# Side-chain swaps in a minibinder against a DUF4892 domain-containing protein

The target is a DUF4892 domain-containing protein from a Gammaproteobacteria bacterium.

Target sequence: MLSINMYALIKPLTVLFLLHASFAKASILDELIVFRGAEVVDVSDDRNIQQHLIVLGALEKINHELEPERSTFLVGKKSTRTYYLPVARKTGDVEQFYGLQLADIGTLVFSCTGRTCGSSSYWANKILNQAILYGPEQFQRYGIYELPDGAGYVSFYASQRATRKIYVHIEAFTAVSD

Starting binder: SEEEDRELRAKAEFMINERALLMLREHIRRHGKGSPEESRRLYQKFLDEVEPEEMAKYEAERRRQ

However plausible they look, all structures and binding effects here are computed predictions, not measurements.

## Leu47→Tyr

Leu47→Tyr has a clear predicted consequence for complex formation: a large loss. Leu47, on the binder's second helix, rests against Arg36 in a target loop. Tyrosine keeps that contact and adds a hydrogen bond to the arginine, as does the binder's Gln44. However, the binder's Glu51 loses its salt bridge to Arg36, and its Asn17 loses a hydrogen bond to that residue's backbone. The bulkier ring probably rearranges a network worth more than the new bonds. Leucine stays.

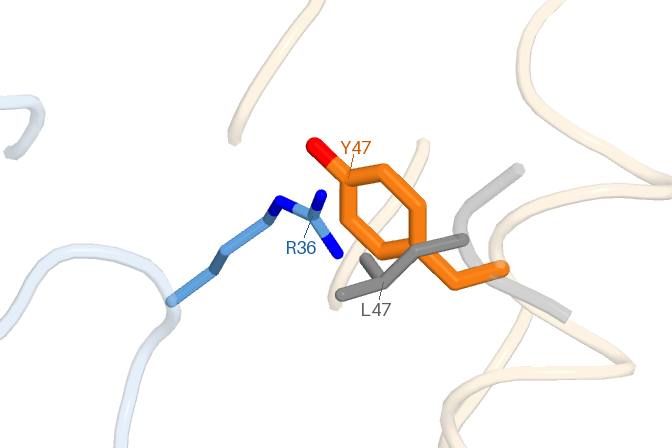
Leu47→Tyr beside target Arg36, with the old side chain in gray, the new one in orange and the target in blue. These views use one predicted model apiece and draw its polar contacts as dashes; the text follows the consensus of the predictions, so the two can differ.

## Tyr43→Phe

For the Tyr43→Phe variant, the predicted strength of binding grows. Both rings reach from the second helix to the target's Ile33 and Phe97, so the contacts alone do not explain the gain. Plausibly, this greasy patch suits a ring with no hydroxyl to strip of water. The variant becomes the working design.

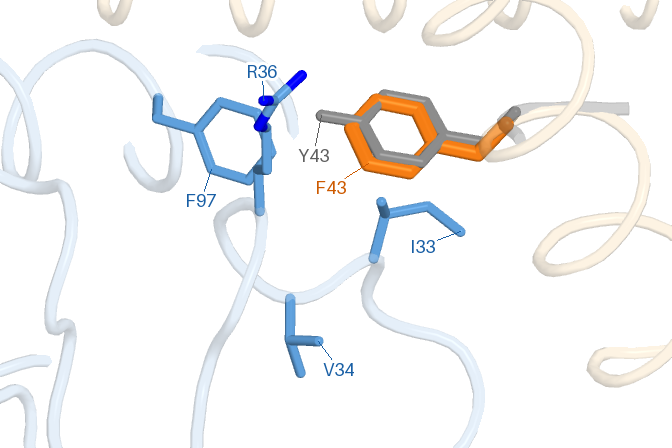
Tyr43→Phe with target Ile33, Val34, Arg36 and Phe97.

## Lys33→Arg

Upon Lys33→Arg, the complex is predicted to form about as readily as before. Lys33, in the loop between the binder's helices, makes a salt bridge with the target's Glu31. Arginine only grazes that glutamate, while the binder's Pro36 comes to rest against the target's Asp30. The changes may offset each other, or this peripheral bridge may matter little. The working design keeps lysine.

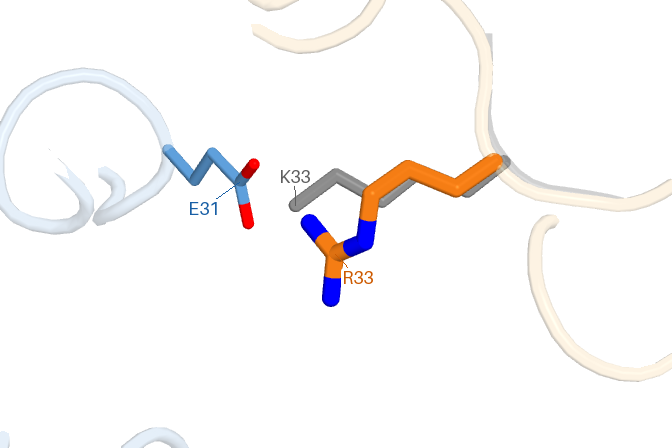
Lys33→Arg near target Glu31.

## Arg6→Ala

The modelled effect of Arg6→Ala on complex formation is a gain. Arg6, early in the first helix, holds a positive charge close to Arg164 on a target strand. Alanine removes that charge and merely brushes the target's Arg89. With so little new contact, relief of repulsion is the likely benefit. Ala6 joins Phe43 in the working design.

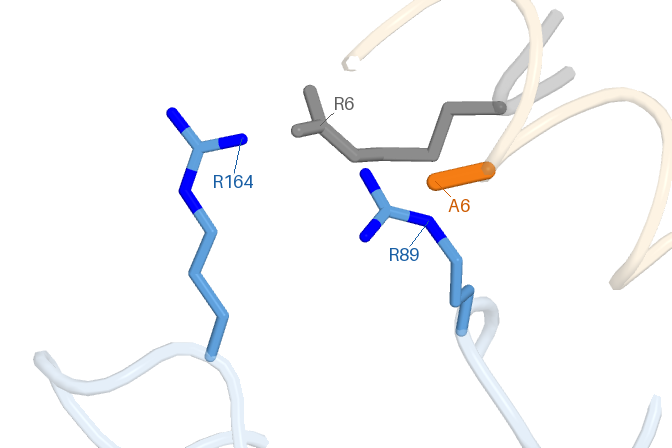
Arg6→Ala with target Arg89 and Arg164.

## Phe14→Gln

For the Phe14→Gln variant, predicted binding strength shrinks sharply. Phe14 lays its ring from the first helix against Asp93 and Gln96 on a target helix. With glutamine, no reliable pose emerges, so there are no new contacts to compare. Although both target residues are polar, they seem to offer a surface that a broad, rigid ring covers better than a flexible amide. Phe14 is retained.

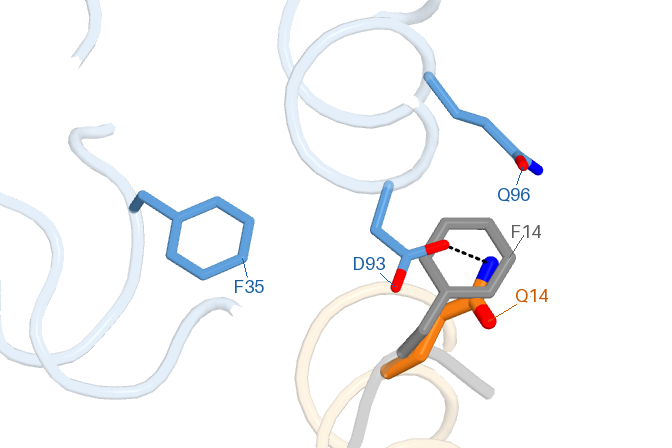
Phe14→Gln with target Phe35, Asp93 and Gln96.

## Leu21→Arg

Upon Leu21→Arg, the complex is expected to form far less readily. Leu21 sits on the first helix at the heart of the interface, among the target's Ile33, Phe97, Leu100 and Gln101. The arginine variant cannot be placed on the target with confidence. Burying a long, charged side chain in this mostly nonpolar hollow would be costly, which probably explains the result. The swap is dropped.

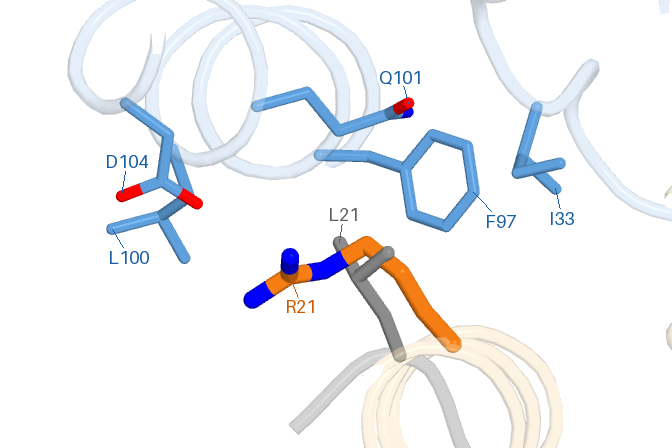
Leu21→Arg with target Ile33, Phe97, Leu100, Gln101 and Asp104.

## Ala10→Glu

Ala10→Glu brings a large predicted loss in complex formation. Ala10, on the first helix, lies against Arg89 in a target loop. Glutamate lies there too, but makes no salt bridge despite the opposite charges. Elsewhere, the binder's Ile16 settles against target Arg36, and its Glu3 loses the bridge to target Arg164. The larger, charged side chain may shift this end of the helix without earning anything for its charge. Alanine remains.

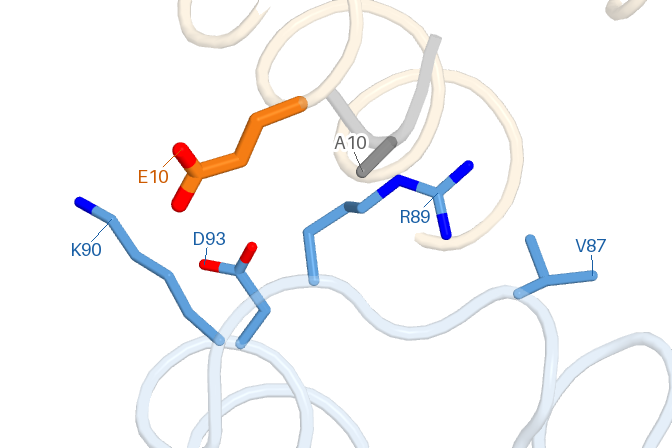
Ala10→Glu with target Val87, Arg89, Lys90 and Asp93.

## Ser39→Val

For the Ser39→Val variant, the computed strength of binding falls. Ser39, near the start of the second helix, makes only glancing contact with the target's Ile33, and valine gets no more. The contacts leave the loss unexplained, though a β-branched side chain may fit this helical position poorly. The working design keeps serine.

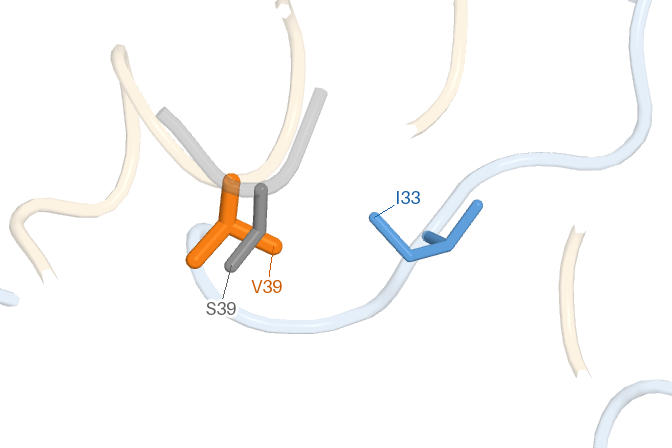
Ser39→Val near target Ile33.

## Arg25→Glu

Upon Arg25→Glu, the complex is predicted to form much less readily. Arg25, late in the first helix, makes a salt bridge with Asp104 on a target helix. The glutamate variant has no dependable pose. Reversing the charge would both remove the bridge and set one acid against another, a likely reason for so steep a fall. Arg25 stays.

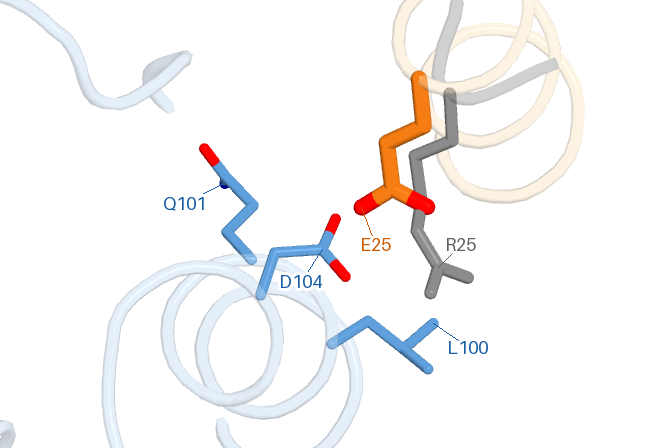
Arg25→Glu with target Leu100, Gln101 and Asp104.

## Ile16→Glu

The predicted consequence of Ile16→Glu for complex formation is a large loss. Ile16, on the first helix, only skims the target's Arg36. Glutamate makes a salt bridge to that arginine, but the binder's Glu13 loses its own, so one pairing simply replaces another. That exchange hardly accounts for the size of the loss, and isoleucine's nonpolar bulk may also help support the binder's fold. The swap is not kept.

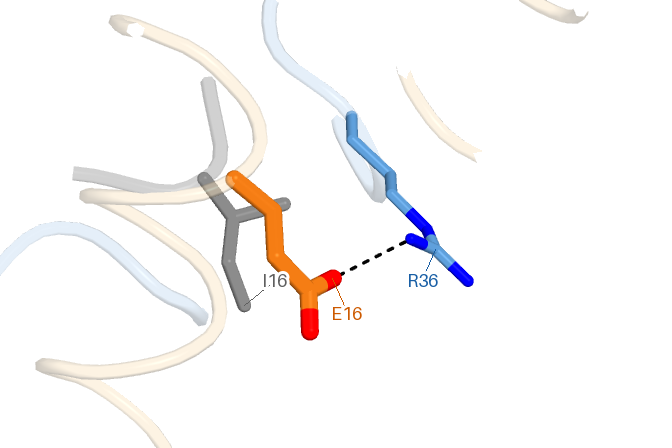
Ile16→Glu beside target Arg36.

## Glu51→Arg

For the Glu51→Arg variant, modelled binding weakens greatly. Glu51, on the second helix, forms a salt bridge with the target's Arg36. With arginine in its place, the binder's position on the target is uncertain. Attraction presumably turns to repulsion, just where several binder side chains converge. Glutamate is retained.

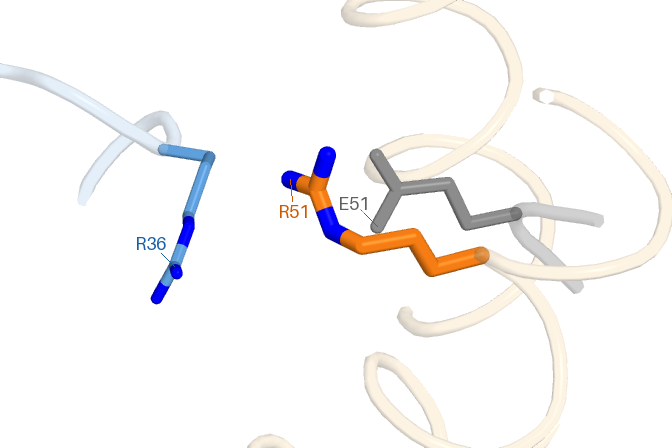
Glu51→Arg beside target Arg36.

## Glu18→Tyr

Upon Glu18→Tyr, the complex is predicted to form more readily. Glu18, on the first helix, hydrogen-bonds to the target's Gln96. Tyrosine gives up that bond and instead lies across both Gln96 and Leu100. Further along the binder, Glu3 gains a salt bridge to target Arg89, and Glu13 gains contact with target Phe35. The ring probably extends the packed surface beside Phe14 and Leu21, which may be worth more than an exposed hydrogen bond. The working design now carries Ala6, Tyr18 and Phe43.

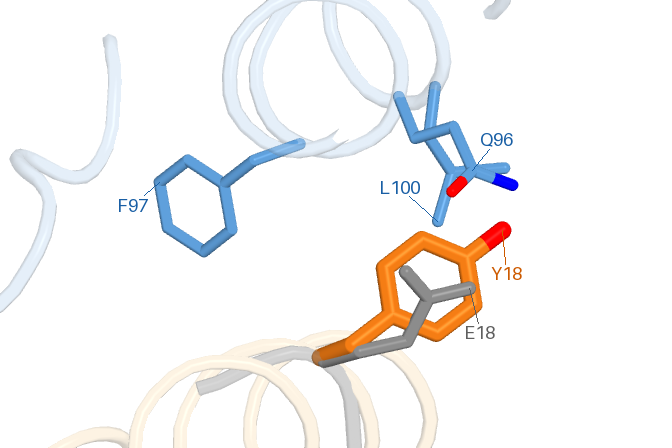
Glu18→Tyr with target Gln96, Phe97 and Leu100.

## Ile16→Gln

Ile16→Gln carries a large predicted loss in complex formation. Isoleucine's light touch on target Arg36 gives way to no consistent target contact, and the binder adopts a different pose. Glutamine is neutral, so charge alone cannot explain why both polar swaps here fare badly. A shared loss of nonpolar support within the binder would fit both, although the interface contacts cannot confirm it. Ile16 stays.

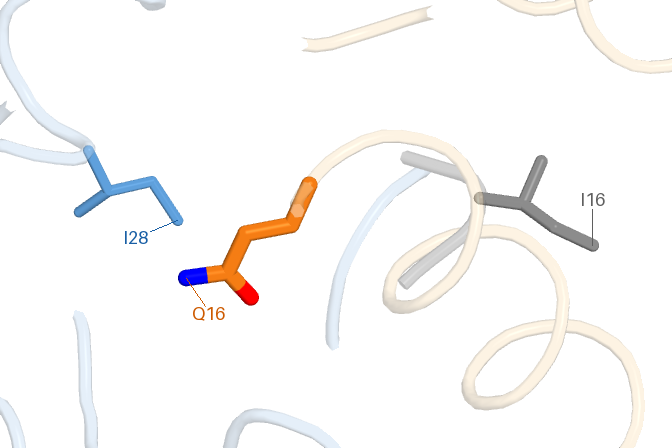
Ile16→Gln with target Ile28, showing the old binder laid onto the new pose.

## Asn17→Leu

For the Asn17→Leu variant, the expected strength of binding drops steeply. Asn17, midway along the first helix, nestles against the target's Phe35 and Phe97 and hydrogen-bonds to the backbone of Arg36. The leucine variant yields no trustworthy pose. Aromatic neighbours might seem to invite leucine, but it cannot make that hydrogen bond and would probably leave a buried backbone group unpaired. Asparagine remains.

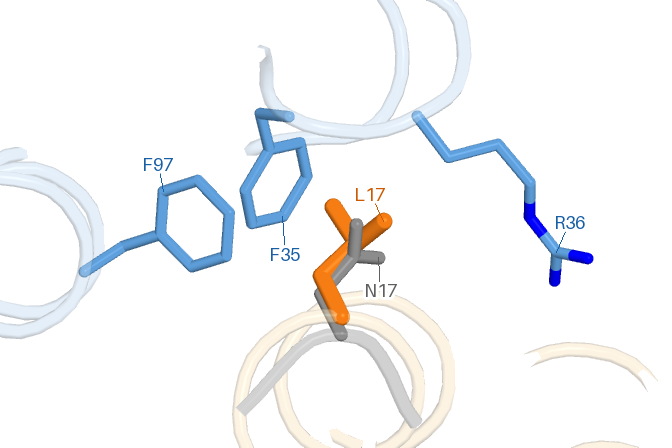
Asn17→Leu with target Phe35, Arg36 and Phe97, showing the variant laid onto the earlier design's pose.

## Ala10→Asp

Upon Ala10→Asp, the complex is predicted to form less readily. Aspartate keeps alanine's contact with target Arg89 and, unlike glutamate earlier, makes a salt bridge to it. The binder's Lys33 also gains packing against target Glu31. However, the binder's Glu3 loses its bridge to Arg89, and its Glu13 loses contact with target Phe35. Both acids tried at position 10 cost Glu3 a salt bridge, suggesting that added bulk and charge here disturb existing pairings. The working design keeps alanine.

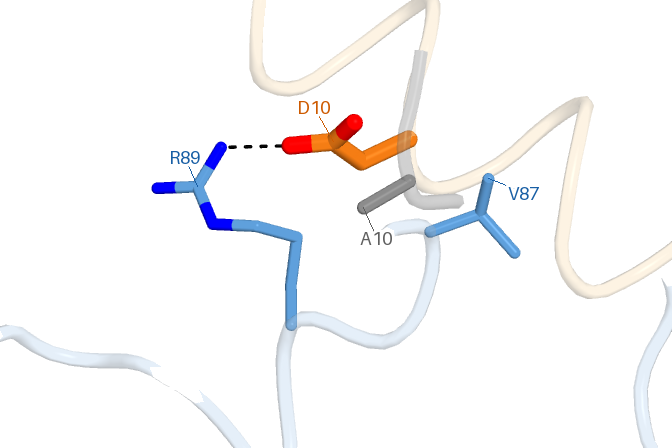
Ala10→Asp with target Val87 and Arg89.

## The resulting design

The best design is Arg6→Ala/Glu18→Tyr/Tyr43→Phe. Its predicted binding is far better than that of the starting binder, and its interface is modelled with confidence.

Final sequence: SEEEDAELRAKAEFMINYRALLMLREHIRRHGKGSPEESRRLFQKFLDEVEPEEMAKYEAERRRQ

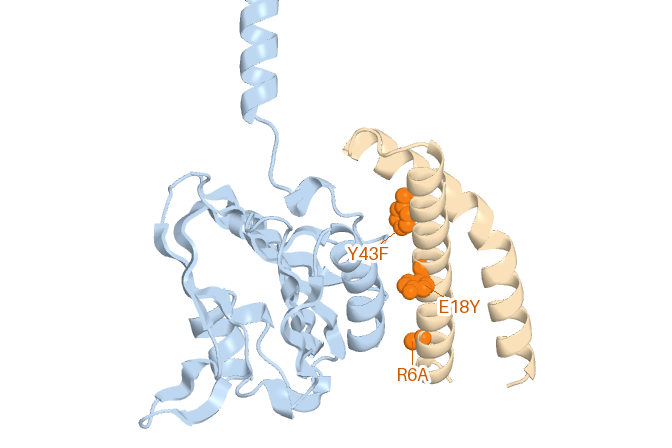
The whole final complex, with the target in pale blue, the binder in pale orange and the side chains that differ from the start as orange spheres.

## What this target wants from a binder

The predictions favor a nonpolar centre over the target's Ile33, Phe97 and Leu100, supplied by the binder's Leu21 and Phe43, with Leu24 alongside. Aromatic rings at binder positions 14 and 18 suit the neighbouring helical surface formed by the target's Asp93, Gln96 and Leu100.

They also favor preserving the arrangement around target Arg36: the binder's Asn17 bonds to its backbone, Glu13 and Glu51 pair with its charge, and Leu47 rests against it. At the edges, binder Arg25 complements target Asp104, and binder Glu3 reaches target Arg89 and Arg164. Small, neutral alanine is the preferred residue among those tried at binder positions 6 and 10.

The changes to avoid, on these predictions, are charge in the nonpolar centre, reversed salt bridges, a positive side chain near target Arg164, and leucine in place of binder Asn17. On the binder, acids at 10, polar residues at 14 or 16, valine at 39 and tyrosine at 47 are also disfavored. A new hydrogen bond or salt bridge deserves caution, since here it repeatedly displaces an existing one and leaves predicted binding weaker.